A minibinder against a SnoaL-like domain-containing protein

The starting design was a helical minibinder of 74 residues that sat against its target, a SnoaL-like domain-containing protein, mainly through its first, third and fourth helices and the loop after helix 3. All structures and binding effects described here were computed, and none was tested by experiment.

Target sequence: MTTQTSARELAETYFRAWEAGDFDTMRGLLADDVDFVGALGTARGTEEALAGLRGLGKVLEKIDVKVRVAEGDEVITWFDLCTAVAPPAPTANWMHVAHGKIARIRVTFDPRGLLEGFAKSS

Starting design: SRFRRIYREFLRRLKEAIERHGGDKAEVKRAVRRAMRRRFDRDEASDEEIEDLVEFFFGFIDLRYLYIIARAYQ

A model of the two together, with the target as the first chain:
């Protein structure tokens, strides 16, 4: 049996790993040249993307997924981003999968809560 | 706490560097890194602790948002 991991499965693993702080697993999911465009900024390549996700991961409390829709190589996950420094932020994450890896990630949410929270020295 | 003191200094130096260098992200990053390394002895803040902060904020967050963070800092 040879199965390709679906875009849905890659997304599910990504969020589970990120919430658990398992960045070794996350590294294996990302294309070497992953293109990340998020609400706070951008990252090019696996290591830049992981640095950002690791940093935000330090304040991450929960990823409260509400809806996930997958079609072909596209998957969109709507979730509440729950952190220690801001009220939950409704977030949309859109992934494109290529060659069994997450190749493109786009994230949108209102960043004002997190920006304010980062300004506190806690 | 140790982290809070390092972080508070980081925000202060970020604000100063943005005021000095404006929209030149590379110059702001370099200035913050240098100021942080000068401010702390190794036993107060390791090079790794300083680099983790610098790389998160300058590798992931757009400069415009760094400015907003620095202005909101009290």
């Amino acid at each position: 049996m040879t199965t390709q991991t679906s875009a849905r499965e890659l997304a599910e693993t990504y969020f589970r790993a990120w919430e658990a702080g398992d960045f070794d697993t996350m590294r294996g999911l990302l294309a070497d040249d992953v293109d990340f465009v998020g609400a706070l900024g951008t990252a090019r390549g696996t290591e830049e993307a992981l640095a950002g996700l690791r940093g935000l991961g330090k304040v991450l409390e929960k990823i409260d997924v509400k809806v996930r829709v997958a079609e072909g190589d596209e998957v969109i996950t709507w979730f509440d981003l729950c952190t220690a420094v801001a009220p939950p932020a409704p977030t949309a994450n859109w992934m494109h999968v290529a060659h069994g890896k997450i190749a493109r990630i786009r994230v949108t949410f209102d960043p004002r809560g997190l920006l304010e929270g980062f300004a506190k020295s806690s | 706490s140790r982290f809070r003191r390092i972080y508070r200094e980081f925000l202060r130096r970020l604000k100063e560097a943005i005021e000095r260098h404006g929209g030149d992200k590379a110059e702001v990053k370099r200035a913050v890194r240098r100021a942080m390394r000068r401010r702390f002895d190794r036993d107060e803040a390791s090079d790794e602790e300083i680099e983790d902060l610098v790389e998160f904020f300058f590798g992931f967050i757009d400069l415009r948002y760094l400015y907003i963070i620095a202005r909101a800092y009290q």

Binder helix 1 lay along the target's C-terminal end, touching it through Arg4, Tyr7, Arg8 and Leu11. Phe56 in binder helix 3 rested on target Gly55, Leu56 and Phe118. In the binder's following loop, Phe60 met target Phe36, Leu40 and Gly52, Ile61 met target Phe118, and Asp62 shared a backbone hydrogen bond with target Leu40. Binder Tyr65 and Ile69 in helix 4, and Tyr73 beyond it, completed the interface.

1. Tyr65Ile was predicted to be strongly unfavorable for binding. In binder helix 4, the tyrosine had lain against target Leu40 and Leu115, and with isoleucine the binder could not be placed reliably. A shorter, branched side chain may have been unable to span those two leucines as the ring did.

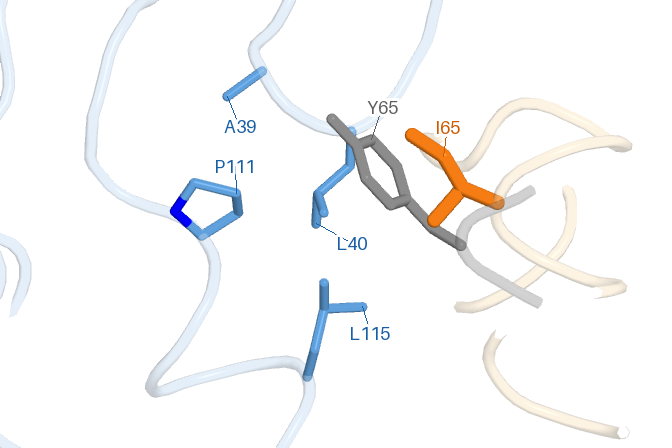
Tyr65Ile beside target Ala39, Leu40, Pro111 and Leu115, with the old side chain in gray, the new one in orange and the target's residues in blue. Only one of the repeated predictions is pictured each time, with dashes for its possible hydrogen bonds; the text goes by what most predictions agree on, which may be fewer bonds.

2. The predicted verdict on Tyr65Leu was much worse binding than the starting design's. The ring's contacts with target Leu40 and Leu115 gave way to an uncertain binding arrangement. Leucine is nonpolar and suits a helix well, so those qualities alone were apparently not enough here.

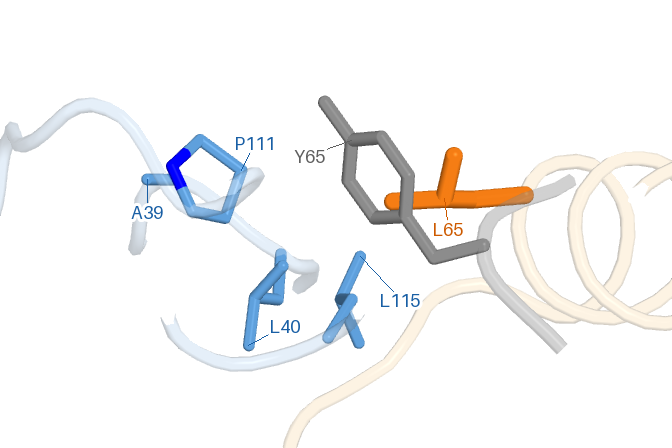
Tyr65Leu with target Ala39, Leu40, Pro111 and Leu115.

3. Carrying Tyr65Glu, the binder was expected to bind far more weakly than the starting design. No dependable complex emerged. The swap put a negative charge where the ring had covered target Leu40 and Leu115, and a carboxylate would probably gain little from leaving water for that oily surface.

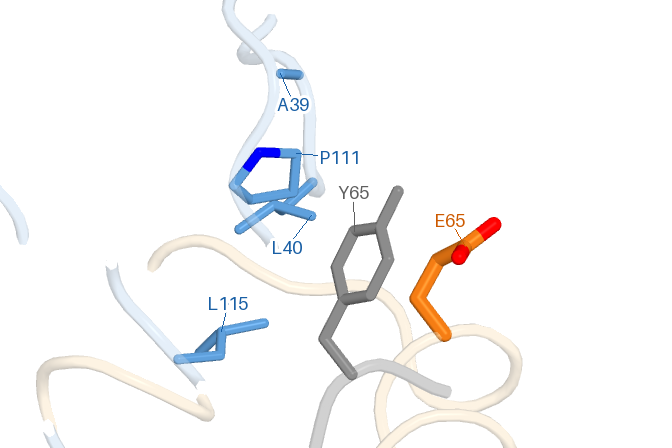
Tyr65Glu near target Leu40 and Leu115, with Ala39 and Pro111 also drawn.

4. Against the starting design, the Tyr7Leu variant lost on predicted affinity. From binder helix 1, the tyrosine had hydrogen-bonded to the backbone of target Phe118 and leaned on target Ser121, whereas leucine only grazed the serine. A leucine side chain cannot form a hydrogen bond, which plausibly accounted for some of the loss.

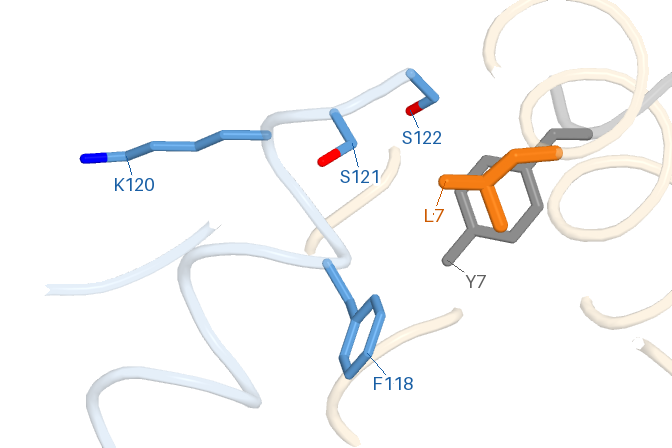
Tyr7Leu beside target Phe118, Lys120, Ser121 and Ser122.

5. Tyr65Gln was flagged as much looser in predicted binding than the starting design. The model did not settle on a placement, so nothing could be said to replace the contacts with target Leu40 and Leu115. Since glutamine is neutral, charge alone could not explain the losses at this position; the missing aromatic ring was a likelier common cause.

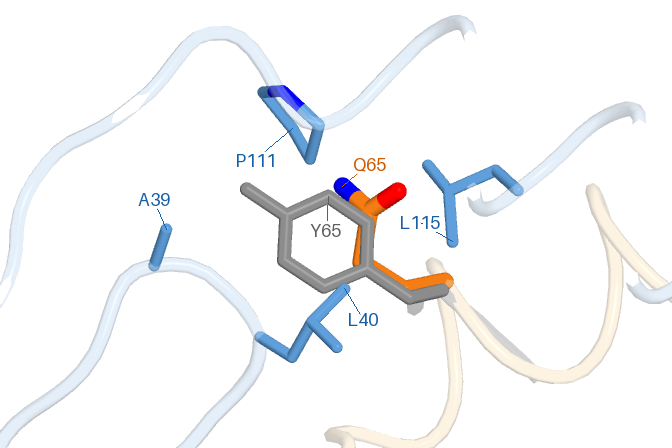
Tyr65Gln laid onto the earlier design's pose, with target Ala39, Leu40, Pro111 and Leu115.

6. Arg8Ser with Leu11Thr was computed to be highly unfavorable. These residues of binder helix 1 had touched target Ser121 and Ala119, respectively, and the variant's position on the target was unresolved. Both replacements are small, polar and less inclined to form a helix, so packing or helix stability may have suffered, but the pair did not isolate either swap.

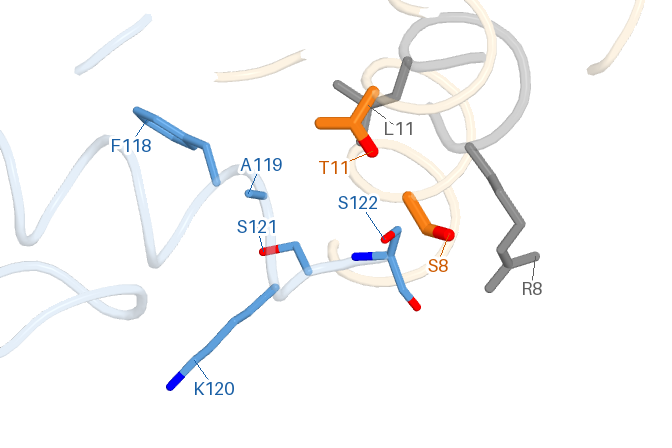
Arg8Ser and Leu11Thr along target Phe118 through Ser122.

7. In a word, the prediction for Arg8Gln was neutral. Glutamine kept no lasting contact where arginine had met target Ser121, which suggested that this contact and the positive charge were dispensable. The swap was not kept, and the starting design remained the best design so far.

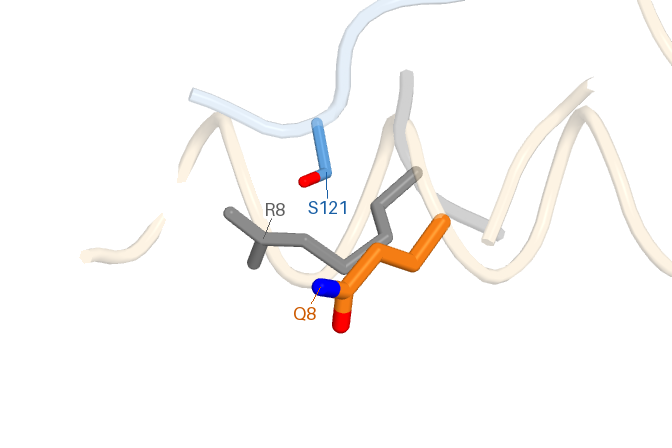
Arg8Gln next to target Ser121.

8. With Gly59His and Tyr65Ile, the design was modelled as a far weaker binder than the start. Gly59 in binder helix 3 had only brushed target Thr42 and Glu48, while binder Tyr65 had covered target Leu40 and Leu115. The variant gave no trustworthy geometry. Tyr65Ile had already caused a large loss alone, so the histidine's effect could not be read.

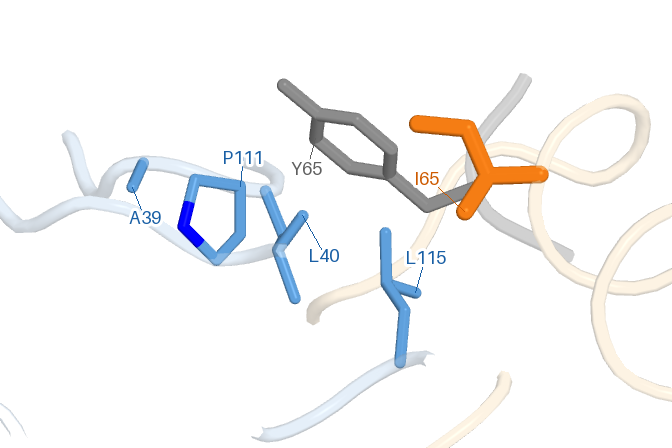
The Tyr65Ile swap among target Ala39, Leu40, Pro111 and Leu115.

9. Against the best design so far, the variant combining Tyr7Leu and Tyr65Thr lost heavily on computed affinity. It removed both the group that bonded to the backbone of target Phe118 and the ring over target Leu40 and Leu115, and its docking was uncertain. The drop exceeded that of Tyr7Leu alone, consistent with a further cost from losing binder Tyr65.

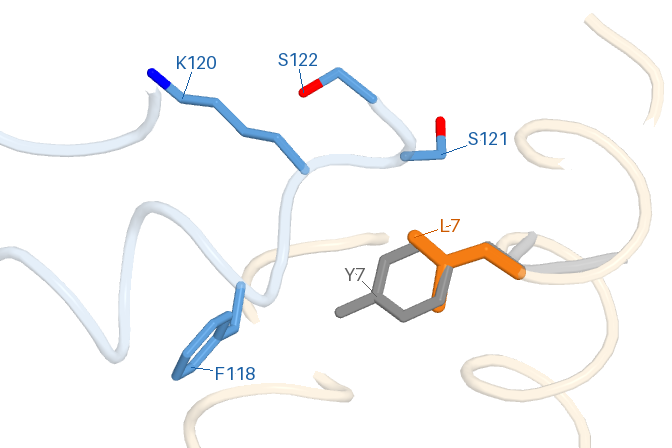
Tyr7Leu laid onto the earlier design's pose, beside target Phe118, Lys120, Ser121 and Ser122.

10. Ile69Leu registered as looser in predicted binding than the best design so far. The isoleucine in binder helix 4 had nestled against target Leu115, Phe118 and Ala119, and leucine left the complex poorly defined. The two residues are alike in size and hydrophobicity, so this patch seemed sensitive to where the side chain branched.

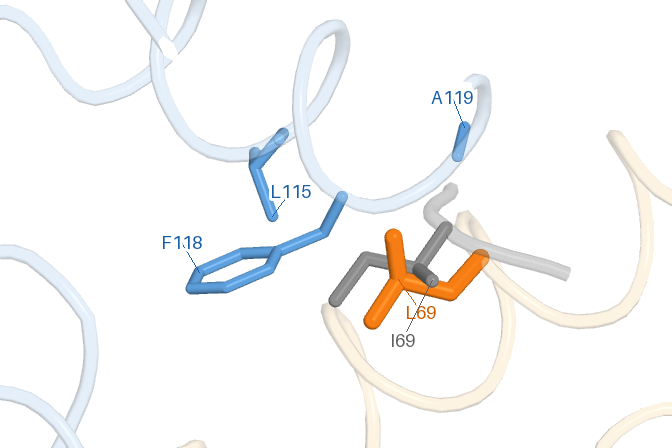
Ile69Leu against target Leu115, Phe118 and Ala119.

11. Tyr7Arg was favorable for predicted binding. Arginine preserved the hydrogen bond to the backbone of target Phe118, though not the packing against target Ser121. Its long, flexible side chain carries several donors and may have suited that stretch of backbone. Elsewhere, binder Phe60 gained target Gly55 and Phe118 while leaving target Phe36, binder Phe56 left target Leu56, and binder Arg8 left target Ser121, so the benefit need not have been local. This variant became the best design so far.

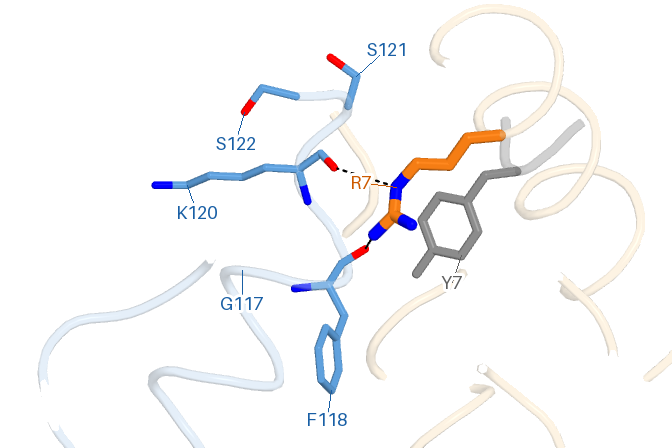
Tyr7Arg with target Gly117, Phe118, Lys120, Ser121 and Ser122.

12. The prediction for Arg7Asp with Ile69Leu came down to two words: much worse. The binder, which had held the backbone of target Phe118 through Arg7 and target Leu115, Phe118 and Ala119 through Ile69, no longer had a clear seat. Aspartate is short and cannot ordinarily donate a side-chain hydrogen bond, which probably compounded the cost seen earlier for Ile69Leu alone.

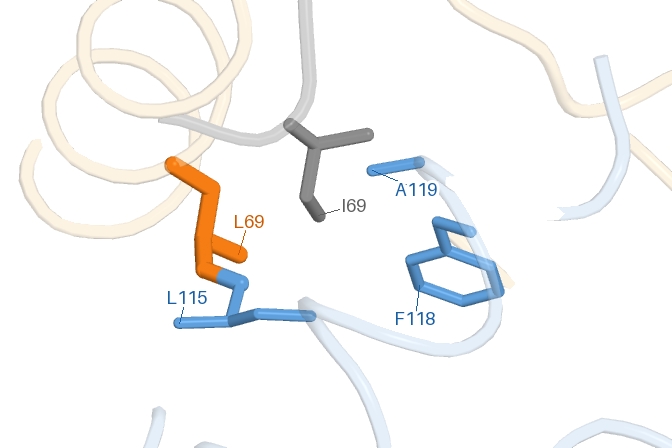
The Ile69Leu swap beside target Leu115, Phe118 and Ala119.

13. Carrying Tyr65Ile on top of Arg7, the binder was expected to be far weaker than the best design so far. Removing the ring from target Leu40 and Leu115 again left no credible bound arrangement. Arginine in binder helix 1 apparently could not compensate for that loss in helix 4.

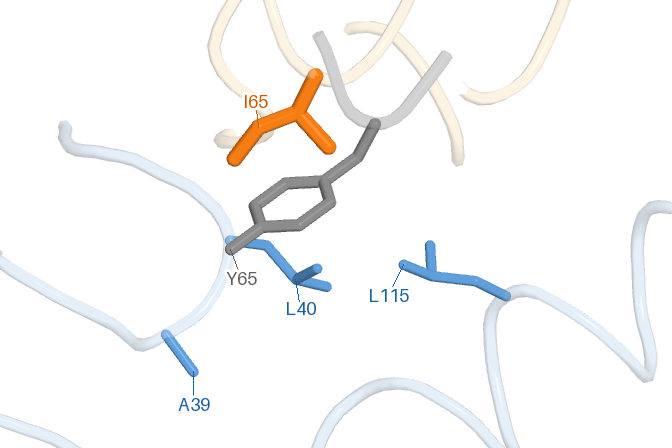
Tyr65Ile with target Ala39, Leu40 and Leu115.

14. Against the best design so far, the Phe56Leu variant won on predicted affinity. Phenylalanine in binder helix 3 had contacted target Gly55, Val59 and Phe118, and leucine retained the latter two. Binder Asp52 gained packing and a salt bridge with target Lys58, and binder Glu55 came against target Arg54, while binder Phe60 gave up target Leu40, Gly55 and Leu56. The smaller side chain may have let the helix settle with its acidic residues nearer the target's basic ones. Leu56 was carried forward with Arg7.

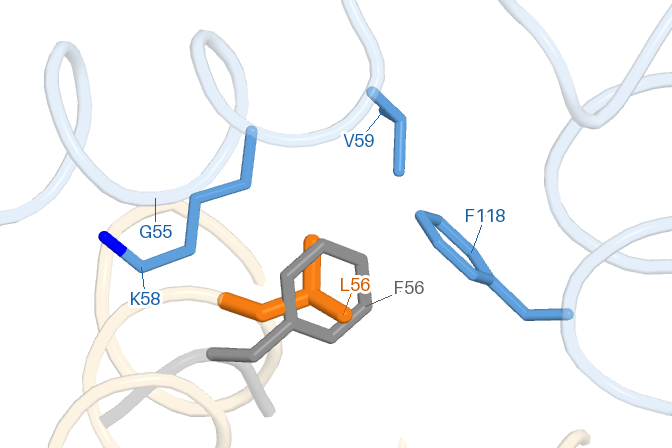
Phe56Leu among target Gly55, Lys58, Val59 and Phe118.

15. Arg4Ile with Glu55Lys was flagged for far looser computed binding than the best design so far. Binder position 4 made only glancing contact with the target's tail before and after. Binder Glu55, however, had formed salt bridges with target Arg54 and Lys58, and lysine merely rested against that arginine. New contacts from binder Leu56 to target Gly55 and binder Ile69 to target Ala119 did not make up the difference. Charge reversal beside a basic patch was the likelier cause, although it was not tested alone.

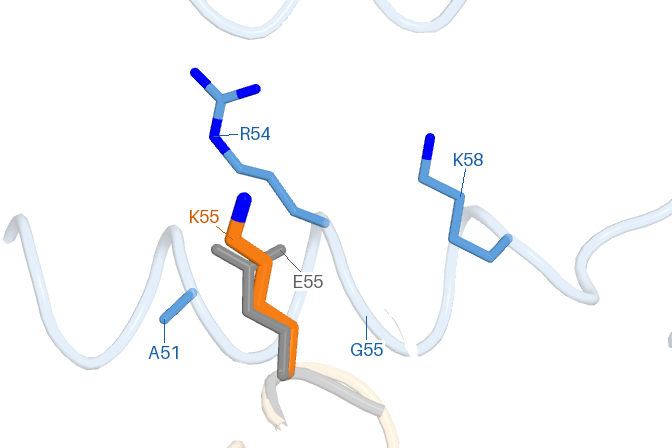
Glu55Lys facing target Ala51, Arg54, Gly55 and Lys58.

16. Gly59Trp with Ile69Trp was predicted to be very unfavorable. The glycine had sat just within reach of target Thr42, Ala51 and Gly52, and the isoleucine had fitted against target Leu115 and Phe118. With both tryptophans, the binding mode was indeterminate. Crowding at either site, or both, was a reasonable explanation.

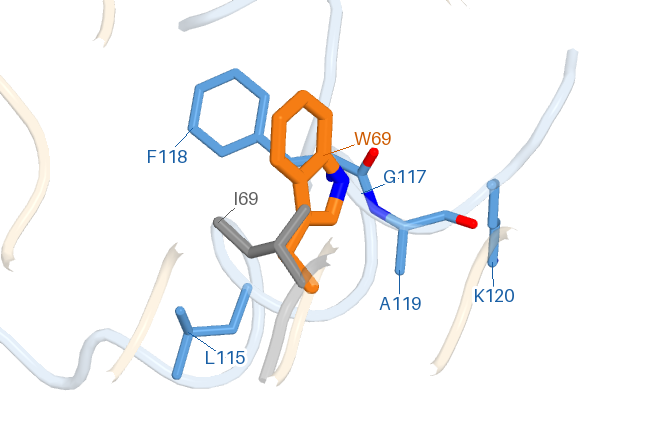
Ile69Trp laid onto the earlier design's pose, with target Leu115 and Gly117 through Lys120.

17. Summed up briefly, Arg7Val with Ile69Leu was far worse in predicted binding. In the best design so far, binder Arg7 bonded to the backbones of target Phe118 and Lys120, and binder Ile69 met target Leu115 and Phe118. The variant could not be positioned with confidence. Valine's side chain cannot make those bonds, but its share of the loss was entangled with that of Ile69Leu.

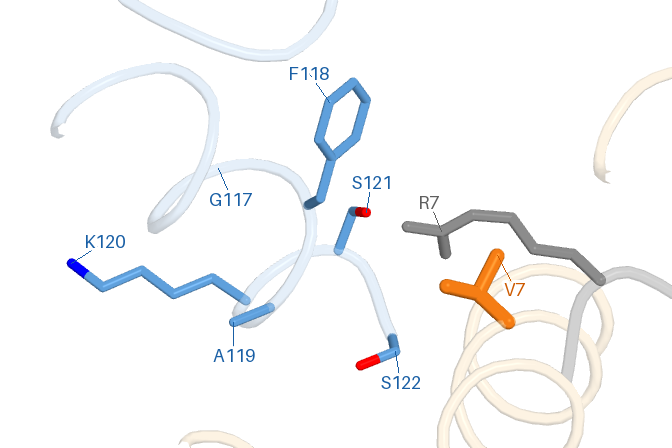
Arg7Val alongside target Gly117 through Ser122.

18. Bearing Asp52Tyr and Gly59His, the binder was expected to hold the target much more weakly than the best design so far. The first swap removed the charge that paired with target Lys58, and the second added bulk near target Thr42, Ala51 and Gly52. No reliable structure showed which mattered more. Every replacement of binder Gly59 had come with another swap, so a need for glycine remained plausible but unproven.

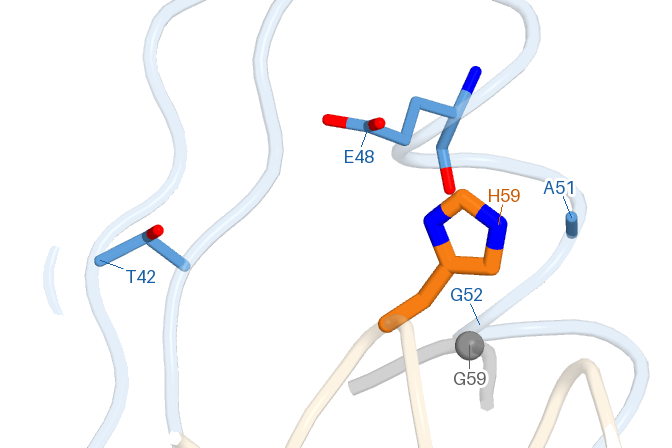
Gly59His near target Thr42, Glu48, Ala51 and Gly52.

19. Against the best design so far, the variant with Arg7Tyr and Arg13Leu won on modelled affinity, and both swaps were kept. Tyrosine retained the hydrogen bond to the backbone of target Phe118 and traded the one to target Lys120 for packing against target Ser121. Binder position 13 had no persistent target contact with either side chain. Packing was lost between binder Glu55, Ile61 and Tyr73 and target Arg54, Phe118 and Lys120, respectively. The contacts did not explain the gain, and neither swap could be credited alone.

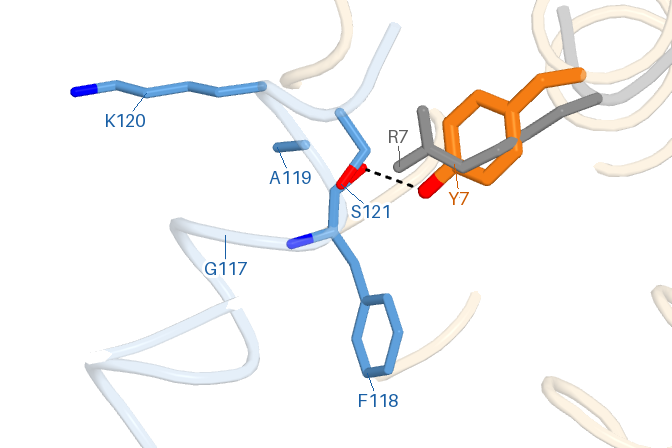
Arg7Tyr beside target Gly117 through Ser121.

The best design overall was variant 19, predicted to bind far better than the start, with a confidently modelled interface. Because binder position 7 had returned to tyrosine, its only net changes were Arg13Leu and Phe56Leu.

Final design: SRFRRIYREFLRLLKEAIERHGGDKAEVKRAVRRAMRRRFDRDEASDEEIEDLVELFFGFIDLRYLYIIARAYQ

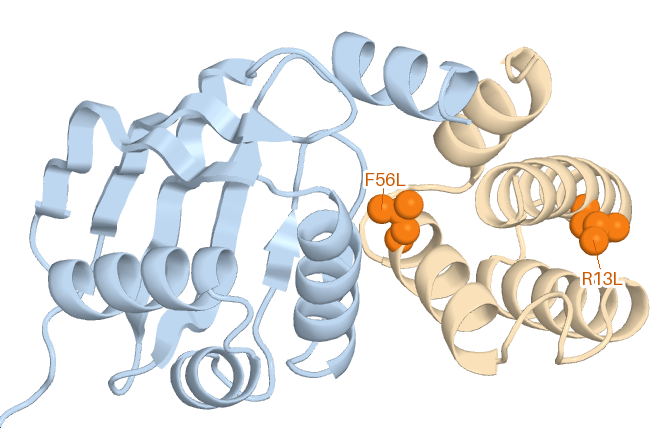
The whole final complex, with the target in pale blue, the binder in pale orange and the side chains that differ from the start as orange spheres.

The predictions favored a binder that covered the target's nonpolar surface with closely fitting side chains. That meant binder Tyr65 over target Leu40 and Leu115, binder Ile69 against target Leu115 and Phe118, and leucine in preference to phenylalanine at binder position 56, against target Val59 and Phe118. In the final model, binder Phe60 also sat among target Phe36, Ala43, Ala49, Gly52 and Leu53, and backbone hydrogen bonds joined binder Phe60 and Asp62 to target Gly41 and Leu40. That loop was never varied, so its importance rested on the structure alone.

Around this core, the predictions favored a long hydrogen-bond donor at binder position 7, tyrosine or arginine, to reach the backbone of target Phe118. They also pointed to acidic residues at binder positions 52 and 55, opposite target Lys58 and Arg54, although these were changed only in paired swaps. The clearest things to avoid in the binder were aliphatic or nonaromatic polar replacements for Tyr65 and leucine at positions 7 or 69. With less certainty, the predictions also argued against positive charge at 55, bulky rings at 59 and 69, and small polar residues at 8 and 11 together.